Target, a plasmid stabilization system protein from Pseudomonadota: MRLLWRPSAEEDRRAIFLYIATDNIAAAEALDDRIASCARQLLDFPGSGREGRISNTRELVIPGTRYLIVYSASQETTEIIRVLHTAQKWPPDEDSPEN

Starting binder, a nanobody (VHH): QVQLVESGGGLVQVGGSLRLSCVVSGSIDSYDSMGWYRQAPGKRREMVADISRSGNPQYAGSVKGRFTISRDNAKKTSYLQMNNVKPEDTGVYYCRLFGDRGYWGQGTQVTVSS

This is the structural model for those sequences.
């Protein structure tokens, strides 16, 4: 089982870190550690999230935070698709340039 | 074991230029964004610049237009080109790597003198 980060998820992680680090680098680090740890736990427990709003995805709320991981899991690979604040719109509008 | 080693720090005159380098050594399975942070005496560490894996930079407002971050993924290196330096740019500069976890270098001193 491999853990892969889709480029969109890598950018989400980066954006979350940089936003928080403006005020508090230690808090940004703590949250990023939780995000990474939850993603790694999906290797052992790929079914721990809920069925996602997008077909063939799952969603895991990161405990103690307002963030969730959107992911997919196969026999060989767990792929992290997005990391979102729970207040963000998901899925995006069909004509949106976001993805 | 992953290690980050900064270099290129030193004394520079106001208005001058300096280039910092950060080399990642050791074995790492993923290679995400690289960033530069700084800490002046008596102040908190602050973000200076960050560059994504694909090369998209982001800058603190205080350095935008004066500093340029870049990276060479083949050499596992990030660079911070510091132009038109000011006294407030004095501090210890640290590189950071997002990998399987966050990694920090030991820091390199930059001192801006008049």
């Amino acid at each position: 089982m491999r853990l892969l980060w889709r480029p969109s998820a890598e950018e989400d992680r980066r954006a979350i870190f940089l936003y928080i680090a403006t005020d508090n680098i230690a808090a940004a680090e703590a949250l990023d550690d939780r995000i990474a740890s939850c993603a790694r736990q999906l290797l052992d427990f790929p079914g721990s999230g809920r069925e996602g709003r997008i077909s063939n995805t799952r969603e895991l709320v990161i405990p103690g935070t307002r963030y969730l991981i959107v992911y997919s899991a196969s026999q060989e690979t767990t792929e992290i698709i997005r990391v979102l604040h729970t207040a963000q719109k998901w899925p995006p509008d069909e004509d949106s340039p976001e993805n | 074991q992953v290690q980050l080693v900064e270099s290129g720090g030193g004394l520079v005159q106001v208005g001058g230029s300096l280039r910092l380098s950060c080399v990642v050594s050791g074995s790492i399975d993923s290679y995400d964004s690289m960033g530069w942070y700084r800490q002046a005496p008596g102040k908190r560490r602050e973000m200076v610049a960050d560059i994504s894996r694909s090369g998209n930079p982001q800058y603190a407002g205080s350095v935008k237009g004066r500093f340029t971050i870049s990276r060479d993924n083949a050499k596992k290196t990030s660079y911070l080109q510091m132009n038109n330096v000011k006294p407030e740019d004095t501090g210890v500069y640290y590189c950071r790597l997002f990998g399987d976890r966050g990694y920090w270098g030991q820091g390199t001193q930059v001192t801006v003198s008049s």

Residues are numbered sequentially along each chain, not by an antibody scheme. The site is largely helical. The nanobody's CDR1 and CDR2 face target E10 and R14, while CDR3 and several framework residues cover target F17, L18 and I25, with acidic residues nearby.

All structures here are computed, and effects on binding are predicted from a model's score for the interface, not measured. Each variant is built on, and compared with, the best design so far, called the reference.

## Variant 1: D32→G

Binder D32, in CDR1, sits close to the like charge of target E10. With glycine there, the design is superior by the score and becomes the reference.

G32 only grazes E10. In CDR3, binder F98 and G99 now reach target R13, and binder R96 moves its salt bridge from target E29 to target D32. Relief of repulsion probably helps, as may glycine's small size and flexible backbone.

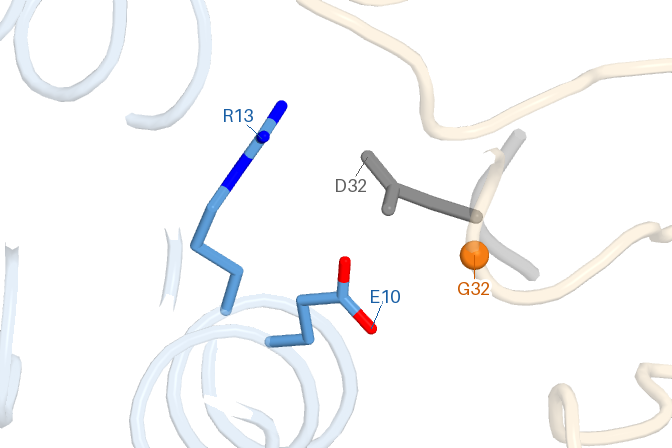
D32→G near target E10 and R13, with the old side chain gray, the new one orange and target residues blue. The close-ups each come from a single predicted structure, whose polar contacts are dashed; only those that persist from model to model count as bonds in the text.

## Variant 2: S30→Y

Binder S30, also in CDR1, has no lasting contact with the target. The score rates the tyrosine variant superior, and Y30 is carried forward.

The ring packs against target W5, on a strand, and against E10, with which Y30 also forms a hydrogen bond. Binder G102 gains a backbone hydrogen bond to target D33. Tyrosine seems to span a gap that serine is too short to cross.

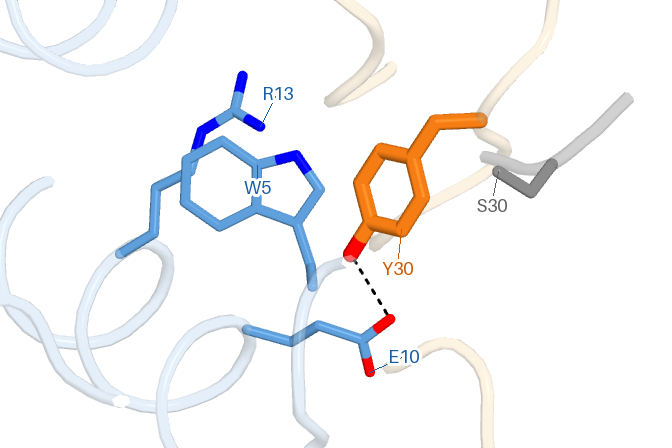
S30→Y with target W5, E10 and R13, the old binder laid onto the new pose.

## Variant 3: R96→K

In CDR3, binder R96 lies against target F17 and forms a salt bridge with target D32. Lysine keeps the charge, yet is inferior by the score, so arginine stays.

K96 retains the packing but loses the salt bridge. Arginine's longer reach and broad guanidinium group probably let it serve both partners at once.

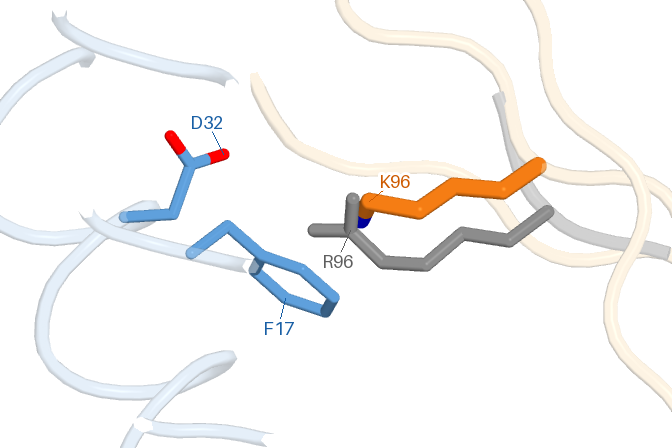
R96→K with target F17 and D32.

## Variant 4: R53→S and Q58→I

Both substitutions are in CDR2. Binder R53 forms a salt bridge with target E10, and binder Q58 brushes target R14 and L18. Together they give a design superior by the score, and both enter the reference.

S53 hydrogen bonds to E10 through backbone and side chain, and I58 packs on R14. Binder Y37 gains packing on L18, while some contacts go, including Y30's packing on E10. Short hydrogen bonds and nonpolar contact with an arginine's stem may outweigh a flexible salt bridge, but neither substitution can be credited alone.

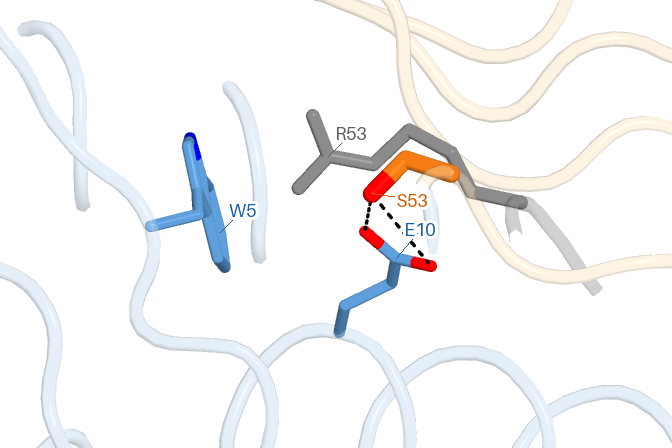
R53→S with target W5 and E10.

## Variant 5: G99→R

Binder G99, in CDR3, makes a backbone hydrogen bond to target R13. By the score, arginine here is far inferior, and it is dropped.

The backbone bond survives, but binder Y30 loses its hold on target W5 and E10. A bulky side chain may disturb the arrangement of the loops, and a positive charge near R13 could add to the cost.

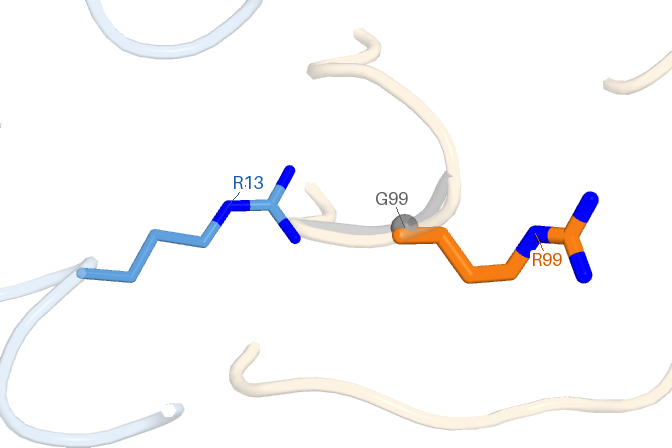
G99→R beside target R13.

## Variant 6: D50→A

Binder D50, in CDR2, packs on target R14 and pairs with its charge. The alanine variant is far inferior by the score, so D50 remains.

The model cannot place this binder with confidence, leaving no new contacts to interpret. Plausibly, R14 needs a polar partner here, which a methyl group cannot supply.

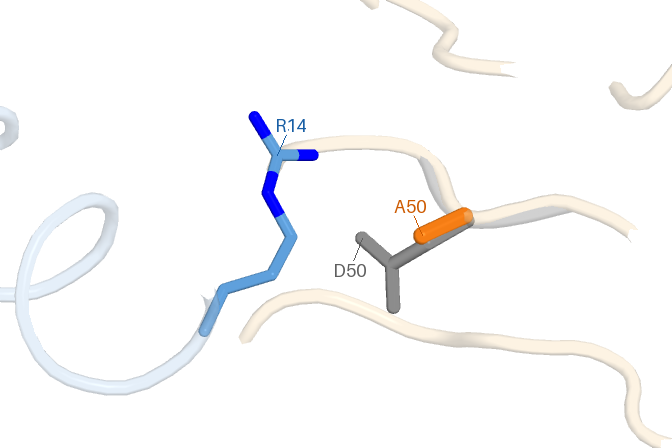
D50→A with target R14, the variant laid onto the earlier design's pose.

## Variant 7: I51→E

Binder I51, next along CDR2, has only marginal contact with target R14. Glutamate leaves the score about level, and the reference stands.

E51 is just as marginal and forms no salt bridge. Adding an opposite charge seems to achieve little unless the side chain can reach its partner.

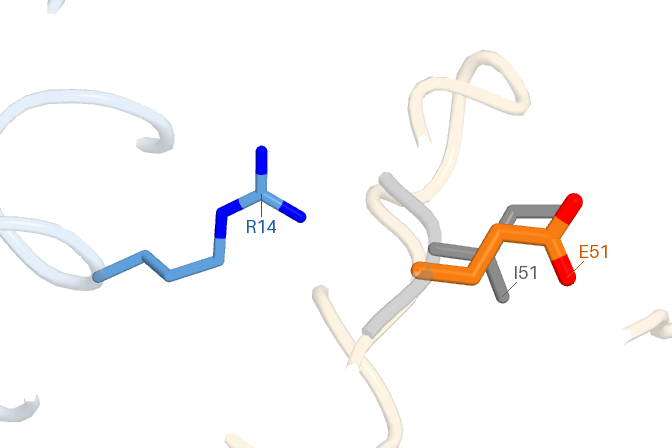
I51→E near target R14.

## Variant 8: D50→S and S52→L

In CDR2, binder D50 holds the salt bridge to target R14, while binder S52 skims target E10 and R14. The double variant is comparable to the reference by the score and is not adopted.

S50 packs on R14 and hydrogen bonds to it through backbone and side chain. L52 packs on target E10, E11 and R14. The salt bridge is therefore replaceable in this setting, though we cannot tell whether serine suffices or leucine makes up a loss.

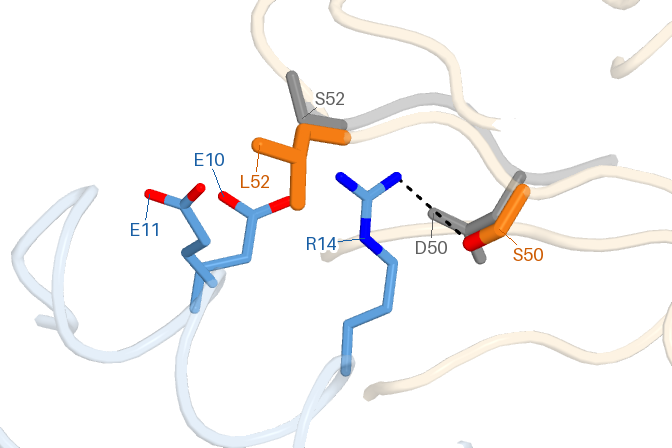
D50→S and S52→L with target E10, E11 and R14.

## Variant 9: G99→Y

Binder G99, with its backbone bond to target R13, now receives an uncharged aromatic side chain. The result is inferior by the score, and glycine is retained.

Again the backbone bond persists while binder Y30 loses its hydrogen bond to target E10, this time gaining one to target W5. Since both arginine and tyrosine disturb Y30, bulk or the loss of glycine's flexibility is a likelier shared cause than charge.

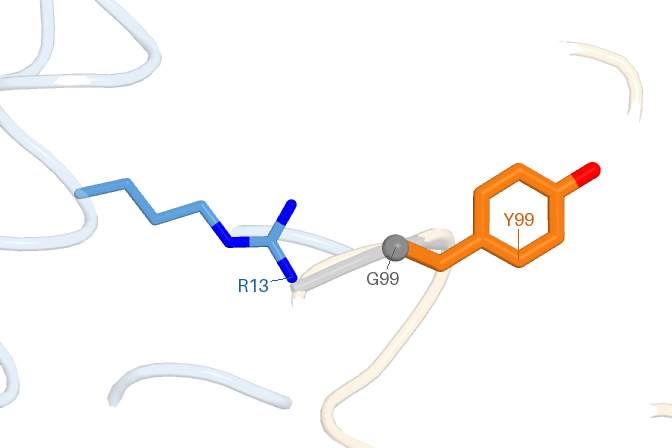
G99→Y beside target R13.

## Variant 10: F98→Y

Binder F98, in CDR3, packs among target R13, R14, F17 and D32. The score finds little to choose between tyrosine and phenylalanine, so F98 stays.

Y98 touches the same residues, suggesting that the ring does the work and the hydroxyl is merely tolerated. Contacts gained elsewhere, including a salt bridge from binder R44 to target D23, bring no net benefit.

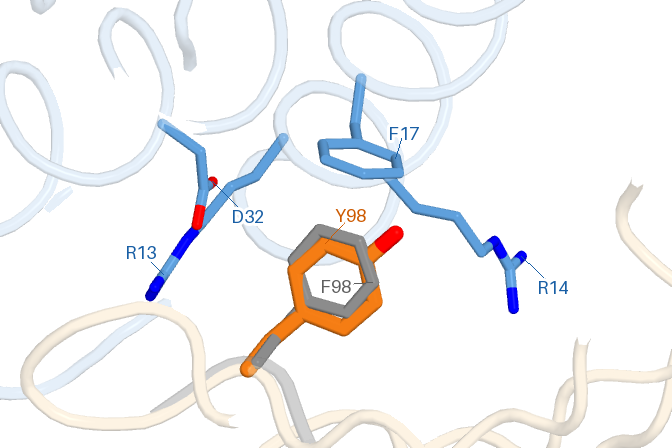
F98→Y among target R13, R14, F17 and D32.

## Variant 11: G32→S

Binder G32 makes only glancing contact with target E10. Serine in this CDR1 position proves inferior by the score and is set aside.

S32 packs on E10 and hydrogen bonds to it, so the contacts do not explain the decline. The loop may favor a backbone shape that glycine adopts most easily.

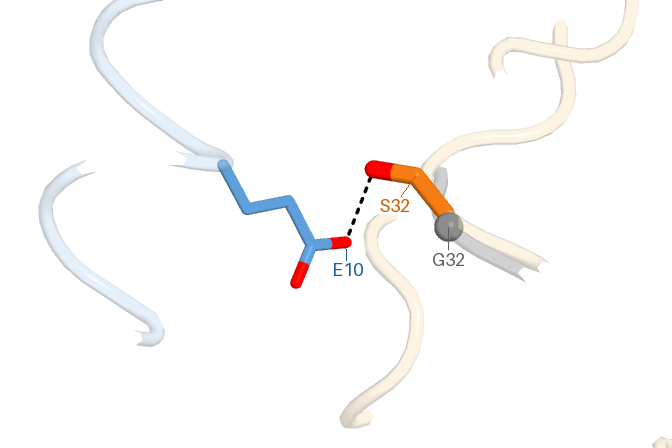
G32→S beside target E10.

## Variant 12: S33→G

The neighboring binder S33 lightly touches target E10 and R14. Removing its side chain leaves the score essentially unchanged, and the reference is kept.

G33 makes a backbone hydrogen bond to E10. Packing shuffles around it: binder D50 and I58 lose theirs on R14, while binder S52 gains some. These exchanges appear to cancel.

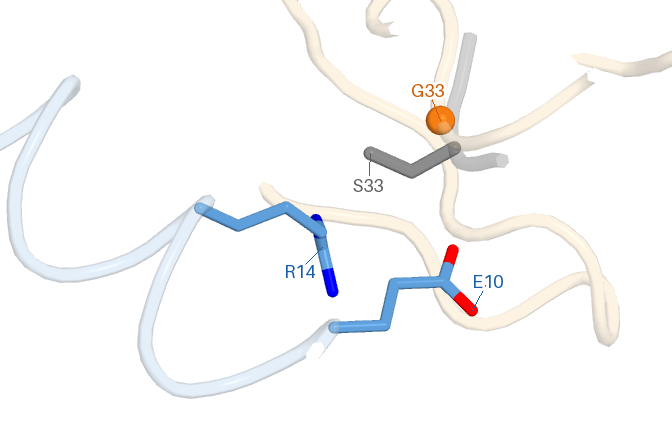
S33→G with target E10 and R14.

## Variant 13: F98→W

The ring of binder F98, set against target R13, R14, F17 and D32, is enlarged to an indole. By the score this variant is inferior, and it goes no further.

W98 keeps the same partners, but framework residue W104 loses its packing on target I25. The space seems to suit a single ring, with a larger one perhaps shifting the neighboring framework.

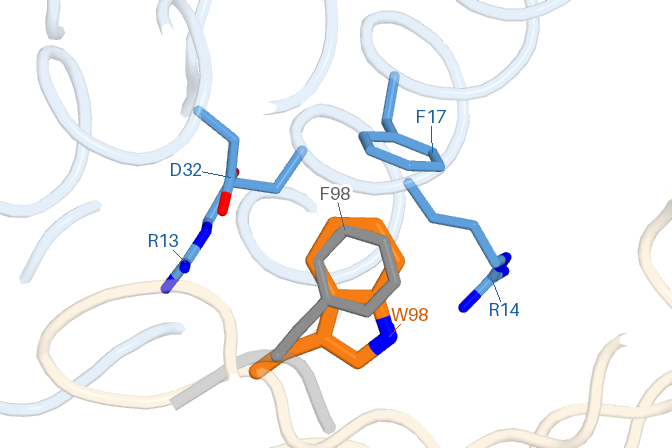
F98→W among target R13, R14, F17 and D32.

## Variant 14: N56→M

In the reference, CDR2 residue N56 hardly reaches target R14. Methionine is neither superior nor inferior by the score, and is not taken up.

M56 is equally peripheral. A nonpolar side chain probably gains nothing when it has no surface to lie against.

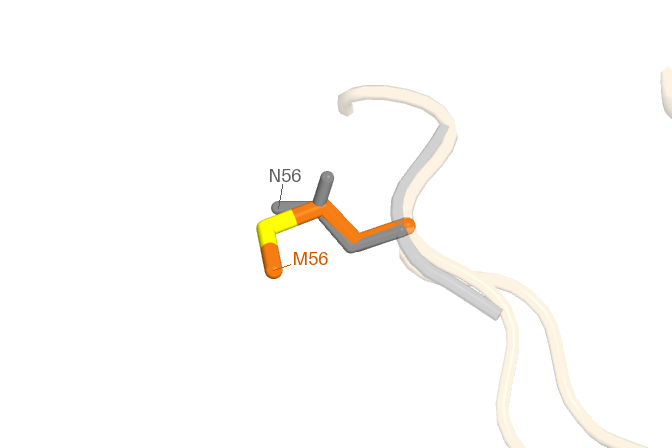
N56→M, with no target residue close enough to be drawn.

## Variant 15: S52→N

Binder S52 sits at the fringe of target E10 and R14. With asparagine, the score is much the same, so serine remains.

N52 adds a faint contact with target E11 but no hydrogen bond of its own. This CDR2 position appears to have room for a somewhat larger polar group without rewarding it.

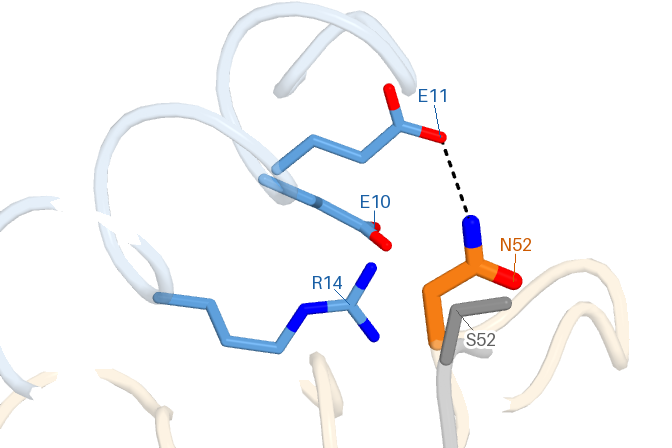
S52→N near target E10, E11 and R14.

## Variant 16: G32→N

Binder G32, barely in contact with target E10, is replaced by an uncharged counterpart of the original aspartate. The score marks this variant as inferior, and G32 stays.

N32 packs on E10, yet aspartate, serine and asparagine have now all fared worse than glycine. Charge alone cannot account for that pattern, which points to limited space or backbone geometry.

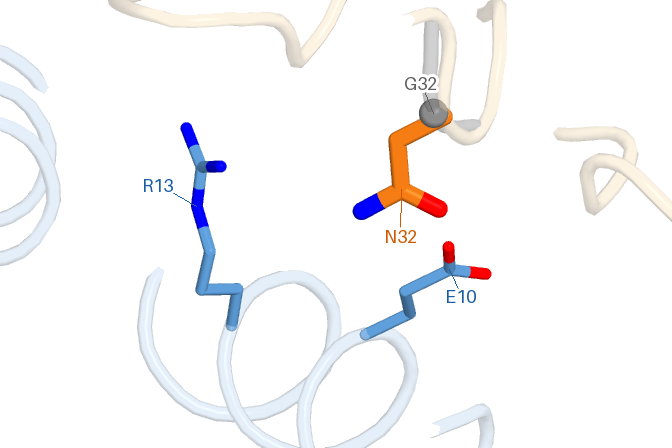
G32→N near target E10 and R13.

## Variant 17: Y30→S and G32→D

Binder Y30 packs on target W5 and hydrogen bonds to target E10, which binder G32 grazes. Restoring both starting residues gives a design far inferior by the score, and the reference is unchanged.

S30 has no stable contact, and binder D32 again brings its negative charge near E10. The result agrees with variants 1 and 2 and suggests that S53 and I58 cannot make up for this pair of losses.

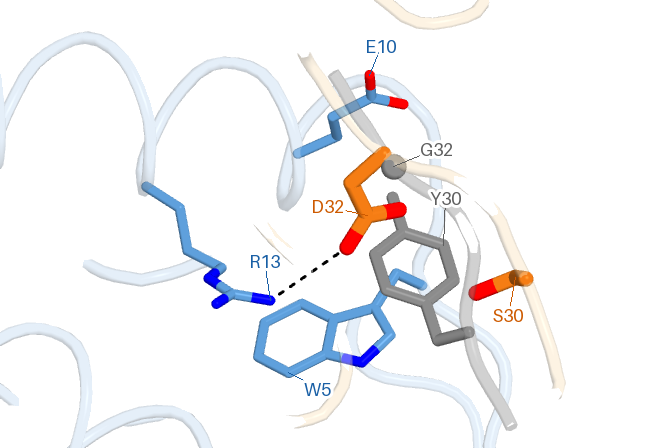
Y30→S and G32→D with target W5, E10 and R13.

## The final design and its target

The best design overall is variant 4, carrying S30→Y, D32→G, R53→S and Q58→I. It is far superior to the start by the score, and its interface is predicted with confidence.

Final sequence: QVQLVESGGGLVQVGGSLRLSCVVSGSIDYYGSMGWYRQAPGKRREMVADISSSGNPIYAGSVKGRFTISRDNAKKTSYLQMNNVKPEDTGVYYCRLFGDRGYWGQGTQVTVSS

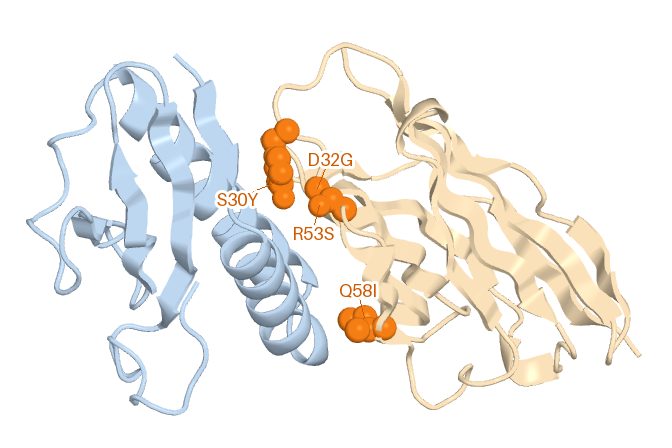
The whole final complex, with the target pale blue, the binder pale orange and side chains that differ from the start as orange spheres.

Around target W5 and E10, the predictions favor tyrosine at binder position 30 and glycine at 32. They also favor serine at 53, hydrogen bonding to E10, together with isoleucine at 58 against target R14, although these were tried only as a pair. R14 appears to need a polar partner at binder position 50: aspartate, or serine when accompanied by L52.

In CDR3, they favor arginine at 96 to link target F17 and D32, a single aromatic ring at 98, and glycine at 99 beside target R13. Binder Y37, R45, M47 and W104 cover the target's nonpolar F17, L18 and I25, and binder R44 bonds to the backbone of target D23, but these framework positions remain untested.

The substitutions tried at binder positions 33, 51, 52 and 56 make little predicted difference. The predictions argue against a side chain at 32, especially one that puts negative charge near target E10, and against bulk at 99, alanine at 50, lysine at 96 and tryptophan at 98.